The target was an HxlR-family transcriptional regulator from Labilithrix luteola, possibly a single domain of the full protein. The site, approached here by a 116-residue nanobody, combined helix, strand and loop, with charged side chains lying among exposed prolines.

Target sequence: MLIAVLEDGPLRFSEIGERIPSIGDRMLAARLKDLECRGVIARSVDAGPPVRVSYTLTDVGRGYKDVANALSKWGKMILESGGPCPKTSGAEAKGASSKAARPRRDD

Starting nanobody: QVQLVESGGGLVRTGGSLRLSCAASGSVSDIEFMKWYRQAPGLQREWIATIDRNDKLWYASSVEGRFTGSRENEETVYLYLNNLEPEDTAVYYCEVTLEYDTRRYWGQGTQVTVSS

The two are predicted to dock like this:
């Protein structure tokens, strides 16, 4: 999600938050710091006035697109190849039935 | 608070070049980013380039090396499209965001058509 939003080039913090309305500022700041630490994004500071901060994808971060495309293709192949499989009858925790929540991935 | 007008589109042969312009009016001194996007028929709008108020430039990998942005003044930026290919056929839009506003202001777009 966050990496995909930054495919639009540089964005400031408020612009990223607007494009992911479900994320709060505290969580967004934590995610950006983590991605910066991992070298996935770069934080750019312009001294101003006023001081301006923006975020961009690095070359490492842009590699995400190839991985995401491959995962999407593979998931589509699984859905198209799926046969009958046992269903959990009376599942206690029903997930979003018609609207899939995107799973978090660490890979 | 900001209005944008793109121009410079047209029909060009493969290998040709065009210069697009984006002219802003209204609260132009508040502009933080001016950006170029394009949208081919049936596809999602694709970011191409951004220029900030200090003339720093960013490009999408799909156009890097072929497209060049520049700023004439506070109100007007250009996008030079070089070595055009049929896949570059799209409506090209400029977009701005203001310093204190996350609203995205769009122009109406200018058509670029690259023939074989």
């Amino acid at each position: 999600m966050l990496i995909a939003v930054l495919e639009d080039g540089p964005l400031r913090f408020s612009e990223i938050g607007e494009r992911i309305p479900s994320i709060g500022d505290r969580m967004l700041a934590a995610r950006l710091k983590d991605l910066e630490c991992r070298g996935v994004i770069a934080r750019s500071v312009d001294a101003g006035p006023p001081v301006r901060v923006s975020y961009t994808l690095t070359d490492v971060g842009r590699g995400y697109k190839d991985v995401a495309n491959a995962l999407s293709k593979w998931g589509k192949m699984i859905l198209e190849s799926g046969g009958p499989c046992p269903k959990t009858s009376g599942a206690e925790a029903k997930g979003a039935s018609s609207k899939a929540a995107r799973p978090r991935r660490d890979d | 608070q900001v209005q944008l007008v793109e121009s410079g589109g047209g029909l060009v042969r493969t290998g040709g070049s065009l210069r697009l312009s984006c002219a802003a009016s209204g609260s132009v001194s508040d502009i933080e980013f001016m950006k170029w996007y394009r949208q081919a028929p049936g596809l999602q709008r694709e970011w191409i380039a951004t220029i900030d108020r200090n003339d720093k430039l960013w490009y999408a990998s799909s156009v890097e090396g072929r497209f060049t942005g520049s700023r004439e003044n506070e109100e007007t930026v250009y996008l030079y499209l070089n070595n055009l290919e049929p896949e570059d056929t799209a409506v090209y839009y400029c977009e701005v965001t203001l310093e204190y506003d996350t609203r995205r202001y769009w122009g109406q777009g200018t058509q670029v058509t690259v023939s074989s």

Residues are numbered sequentially along each chain, not by an antibody scheme. All structures and outcomes here were computed rather than measured, with each change judged from a model of the complex. Each step made one or two replacements in the parent, the best design up to that point.

The first step changed arginine 53 to tyrosine in CDR2, and the complex was predicted to form less readily. The arginine had rested against target Arg52 despite their shared charge. Tyrosine removed that possible repulsion, but the variant could not be placed reliably, leaving the loss unexplained.

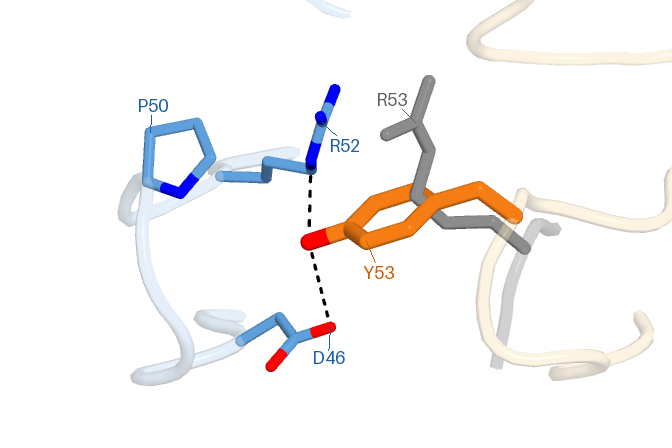
Arginine 53 to tyrosine near target Asp46, Pro50 and Arg52, with the old side chain gray, the new one orange and target residues blue. Throughout, dashed lines are the polar contacts of just the one model drawn; a bond that most other predictions lack is treated as absent in the text.

Next came lysine 56 to leucine in CDR2 with glutamate 99 to leucine in CDR3, which reduced predicted binding. Lys56 had hydrogen-bonded to target Ser44, something a leucine side chain cannot do, while Glu99 had bonded to target Arg12 through the backbone. The new pose was uncertain, and neither replacement could be singled out.

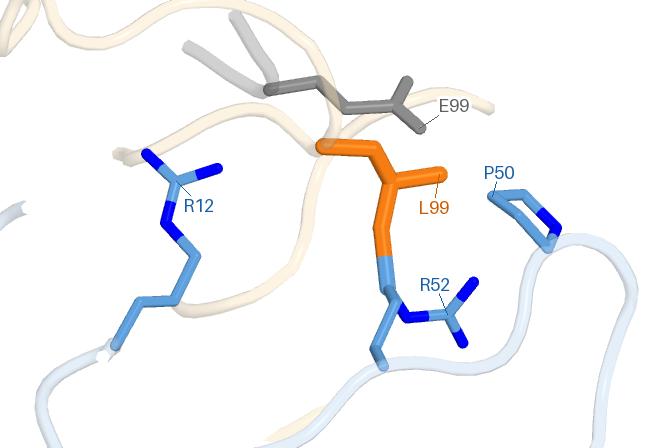
Glutamate 99 to leucine, with target Arg12, Pro50 and Arg52.

With arginine 104 to lysine in CDR3, modelled binding seemed weaker than the parent's. Arg104 had formed a salt bridge with target Asp8 and lain against target Arg19. No dependable pose emerged, but since lysine kept the charge, arginine's reach or flat tip may have mattered.

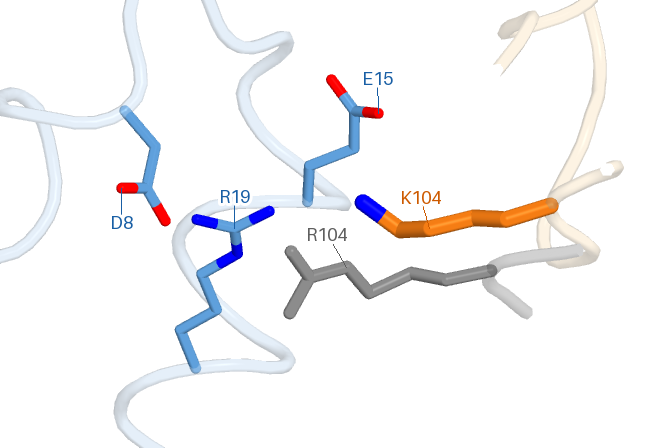
Arginine 104 to lysine, with target Asp8, Glu15 and Arg19.

A variant combining threonine 97 to asparagine and threonine 102 to lysine, both in CDR3, was expected to lose affinity. Thr97 had hydrogen-bonded to target Glu15, and Thr102 had sat against the target's Ser14, Glu15 and Glu18, bonding to the last. Lysine might seem suited to that acidic helix, but the pair gave no trustworthy arrangement.

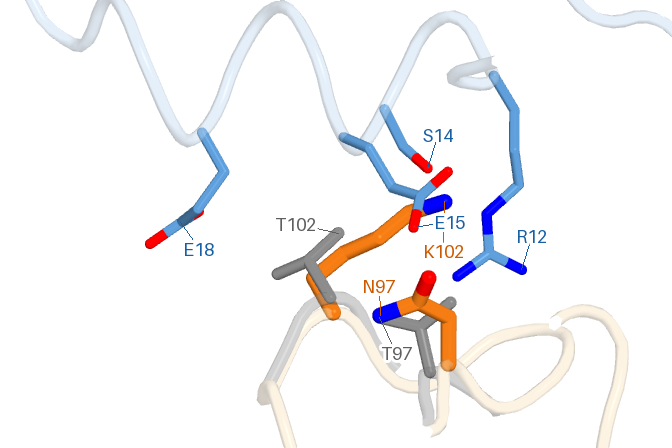
Threonine 97 to asparagine and threonine 102 to lysine, laid onto the earlier pose, with target Arg12, Ser14, Glu15 and Glu18.

After threonine 102 to tyrosine and arginine 104 to tyrosine, the complex was predicted to form far less readily. Rings replaced both the compact residue against the helix and the charged partner of target Asp8. Crowding or lost charge pairing could have contributed, though the model was too unsure to tell.

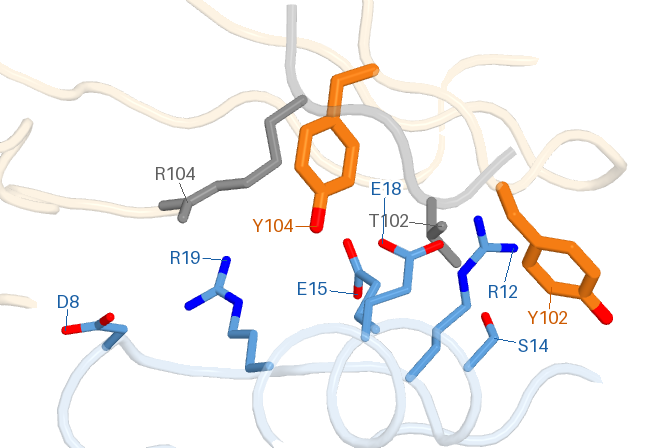
Tyrosine replacing threonine 102 and arginine 104, with target Asp8, Arg12, Ser14, Glu15, Glu18 and Arg19.

The computed effect of phenylalanine 33 to alanine, in CDR1, was roughly neutral. The ring had touched the target's Pro10, Arg12 and Glu15, whereas alanine made no lasting contact. The nanobody's framework Trp47 gained contact with Pro10, perhaps compensating. The parent kept its phenylalanine.

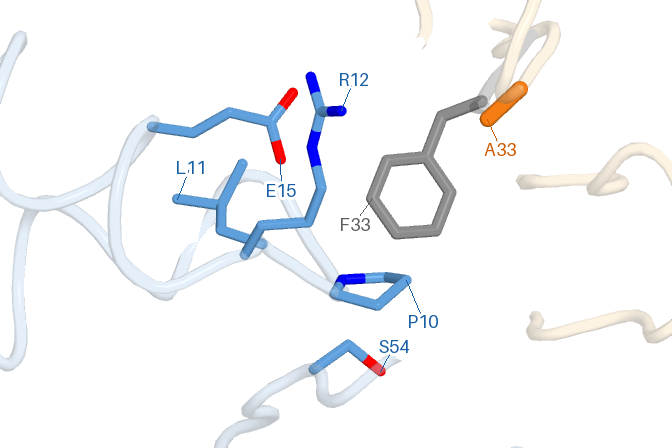
Phenylalanine 33 to alanine, with target Pro10, Leu11, Arg12, Glu15 and Ser54.

With phenylalanine 33 to tryptophan, predicted binding was stronger than the parent's. The larger ring lay against the target's Pro10, Leu11 and Ser54, and the residue hydrogen-bonded to target Glu15. Tryptophan offers a broad face plus an NH donor, which plausibly outweighed the loss of the bonds from nanobody Lys56 to Ser44 and Thr97 to Glu15. This variant became the parent.

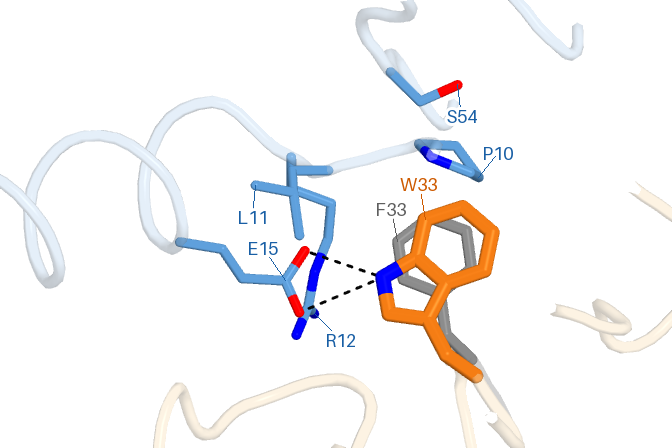
Phenylalanine 33 to tryptophan, with target Pro10, Leu11, Arg12, Glu15 and Ser54.

Arginine 53 to lysine together with threonine 97 to proline was expected to cost a great deal of affinity. Arg53 had still leaned on target Arg52, while Thr97 now only grazed target Arg12 and Glu15. Proline restricts the backbone and may have distorted CDR3, but the pose was unresolved and lysine's share unknown.

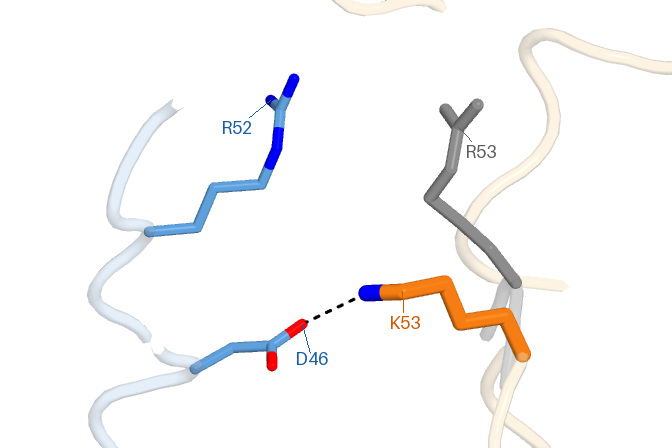
Arginine 53 to lysine, with target Asp46 and Arg52.

Upon changing threonine 102 to serine, the modelled complex formed less readily. Threonine had covered the target's Ser14, Glu15 and Glu18, but serine, a methyl group smaller, reached only Glu18. Nanobody Glu32 gained a salt bridge to target Arg12 and Thr97 regained its bond to Glu15, yet the close fit against the helix apparently mattered more.

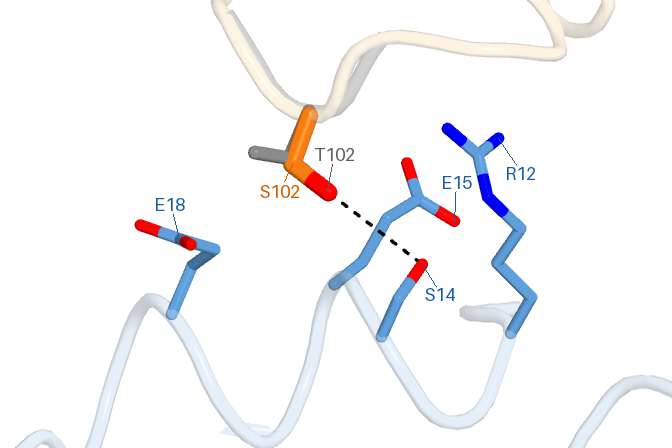
Threonine 102 to serine, with target Arg12, Ser14, Glu15 and Glu18.

The predicted effect of threonine 97 to serine was a reduction in binding. Serine hydrogen-bonded to target Glu15, which threonine had only brushed, and nanobody Lys35 bonded to the backbone of target Pro10. However, framework Tyr37 lost its bond to target Asp8. Threonine's branched side chain may have helped hold the loop in shape.

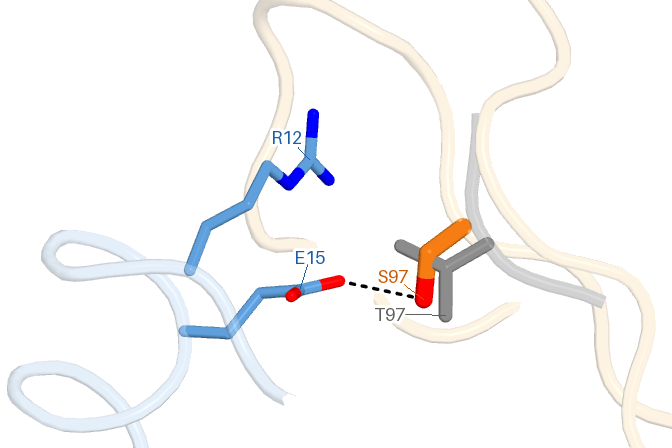
Threonine 97 to serine, with target Arg12 and Glu15.

For threonine 50 to methionine in CDR2, computed binding seemed far weaker than the parent's. Threonine had nestled against target Pro10. The variant had no clear placement, but a longer side chain may have lacked room beside the proline.

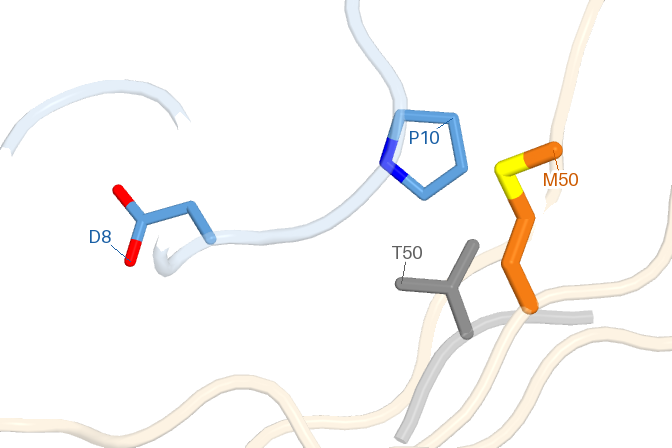
Threonine 50 to methionine, with target Asp8 and Pro10.

The tryptophan 58 to tyrosine variant, also in CDR2, was expected to keep about the parent's affinity. The smaller ring retained contact with target Pro10 and gave up target Thr56, suggesting that the latter contributed little. The parent stayed unchanged.

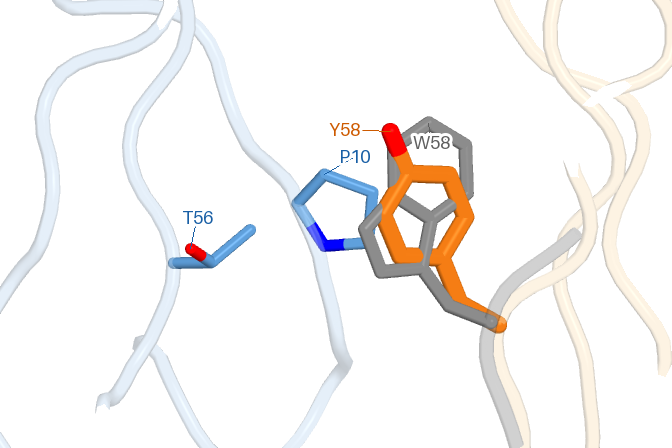
Tryptophan 58 to tyrosine, with target Pro10 and Thr56.

Following lysine 35 to asparagine in CDR1, the complex was predicted to form much less readily. Lys35 had sat near the like-charged target Arg19, so a neutral residue might have seemed helpful. The contacts did not explain the loss, and the variant's position was uncertain.

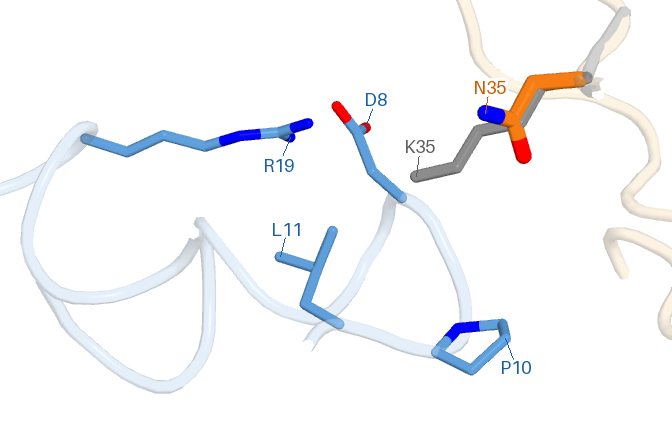
Lysine 35 to asparagine, laid onto the earlier pose, with target Asp8, Pro10, Leu11 and Arg19.

Tryptophan 33 to threonine reduced modelled binding. Threonine held none of the ring's contacts with the target's Pro10, Leu11, Ser54 and Glu15. Nanobody Lys35 and Trp47 picked up Pro10 and Lys56 regained Ser44, while Tyr37 lost its bond to Asp8. A small residue apparently could not match tryptophan's coverage.

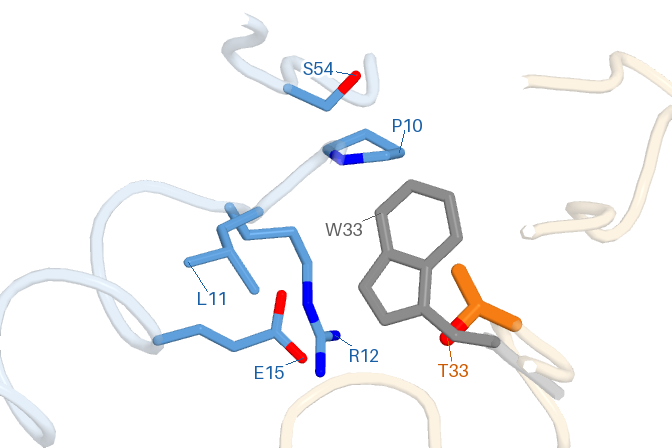
Tryptophan 33 to threonine, with target Pro10, Leu11, Arg12, Glu15 and Ser54.

With glutamate 99 to aspartate, predicted binding was about level with the parent's, and the replacement was not kept. The backbone bond to target Arg12 survived. The salt bridge that Glu99 made with target Arg52 in this parent disappeared, as did the one from nanobody Arg104 to target Asp8, suggesting that neither was essential.

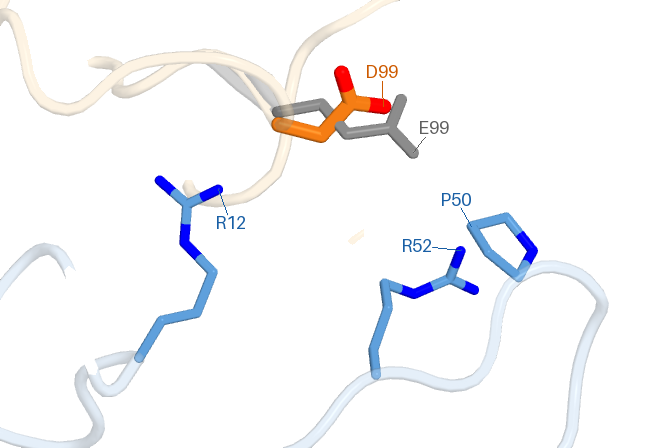
Glutamate 99 to aspartate, with target Arg12, Pro50 and Arg52.

A variant with lysine 35 to valine and arginine 53 to tryptophan was expected to lose much affinity. Both replacements removed a positive charge near a target arginine, Arg19 and Arg52 respectively. No convincing pose resulted, and any relief of repulsion evidently fell short.

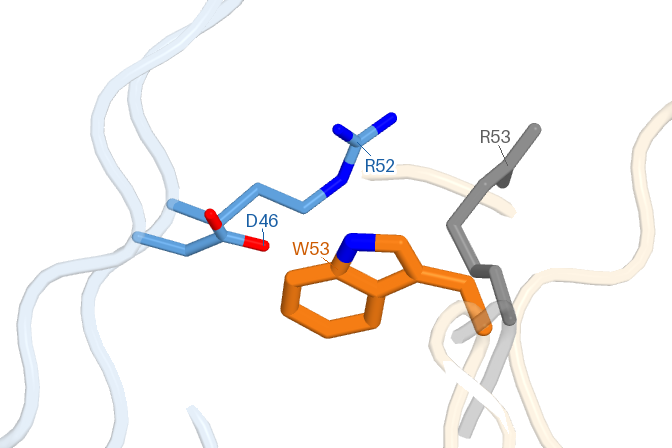
Arginine 53 to tryptophan, laid onto the earlier pose, with target Asp46 and Arg52.

After threonine 50 to isoleucine and tyrosine 100 to lysine, the modelled complex formed far less readily. Tyr100, in CDR3, had only skimmed target Arg12, while Thr50 had sat against target Pro10. Extra bulk at 50 would fit the methionine result, but the pose was doubtful and lysine could equally have been responsible.

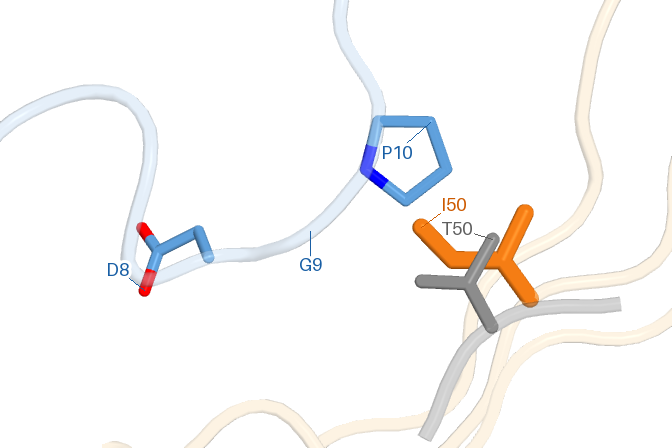
Threonine 50 to isoleucine, with target Asp8, Gly9 and Pro10.

Arginine 53 to phenylalanine with aspartate 101 to serine, in CDR3, lowered predicted binding. Phenylalanine still rested on target Arg52, and serine kept the backbone bond to target Arg12. Nanobody Glu32 even gained a salt bridge to Arg12, and Lys35 a bond to Pro10, so the contacts offered no explanation.

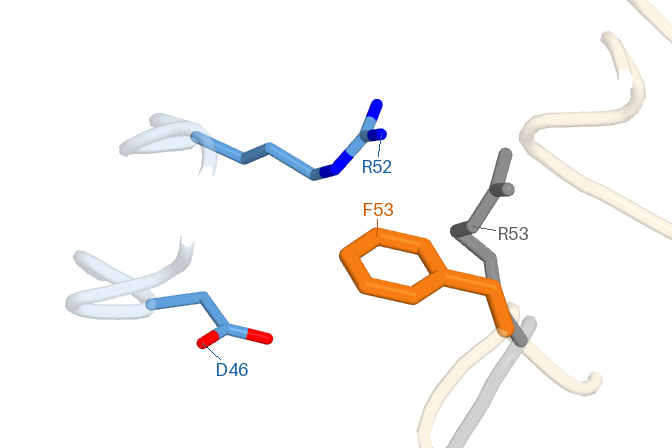
Arginine 53 to phenylalanine, with target Asp46 and Arg52.

For glutamate 99 to lysine with aspartate 101 to serine, computed binding was far stronger than the parent's. Both positions kept their backbone bonds to target Arg12. Lys99 gave up the salt bridge to target Arg52 and lay against target Pro50, whose ring suits lysine's long hydrocarbon stem. Nanobody Glu32, Trp33 and Asp52 closed onto Arg52 as Arg53 stopped resting on it. Removing the acids from CDR3 may have allowed this repacking, but neither replacement was tested alone. Both were kept.

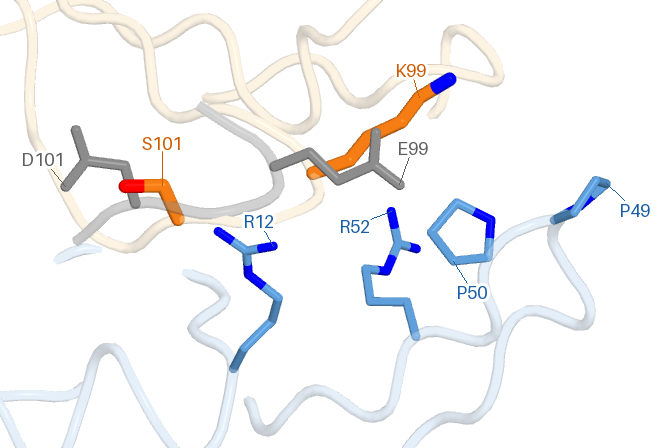
Glutamate 99 to lysine and aspartate 101 to serine, with target Arg12, Pro49, Pro50 and Arg52.

That variant, carrying Trp33, Lys99 and Ser101, was the best overall. It was predicted to bind far better than the starting nanobody, with moderate confidence in its interface.

Final nanobody: QVQLVESGGGLVRTGGSLRLSCAASGSVSDIEWMKWYRQAPGLQREWIATIDRNDKLWYASSVEGRFTGSRENEETVYLYLNNLEPEDTAVYYCEVTLKYSTRRYWGQGTQVTVSS

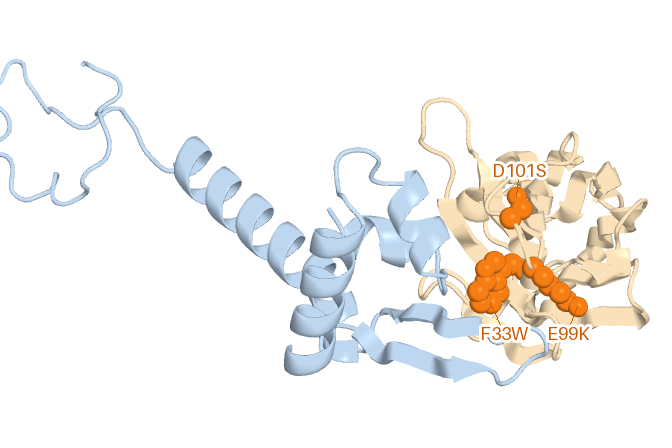
The final complex, with the target pale blue, the nanobody pale orange and side chains that differ from the start as orange spheres.

For this target, the predictions favored surrounding its Pro10 with tryptophan at nanobody position 33, a compact threonine at 50 and an aromatic ring at 58, while framework Tyr37 and Trp47 met target Asp8. Target Arg12 was held through backbone bonds at nanobody positions 98, 99 and 101, with lysine at 99 and serine at 101 favored as a pair. Target Arg52 was met by the acidic Glu32 and Asp52, nanobody Arg53 paired with target Asp46, and Thr102 fitted the helix around target Glu15.

The predictions argued against enlarging position 50, shrinking Trp33, or trimming Thr97 or Thr102 to serine. They also favored keeping nanobody Lys35, Arg53 and Arg104. Each sat near a target arginine, yet every variant that replaced one of them, alone or with another change, was predicted to bind less well.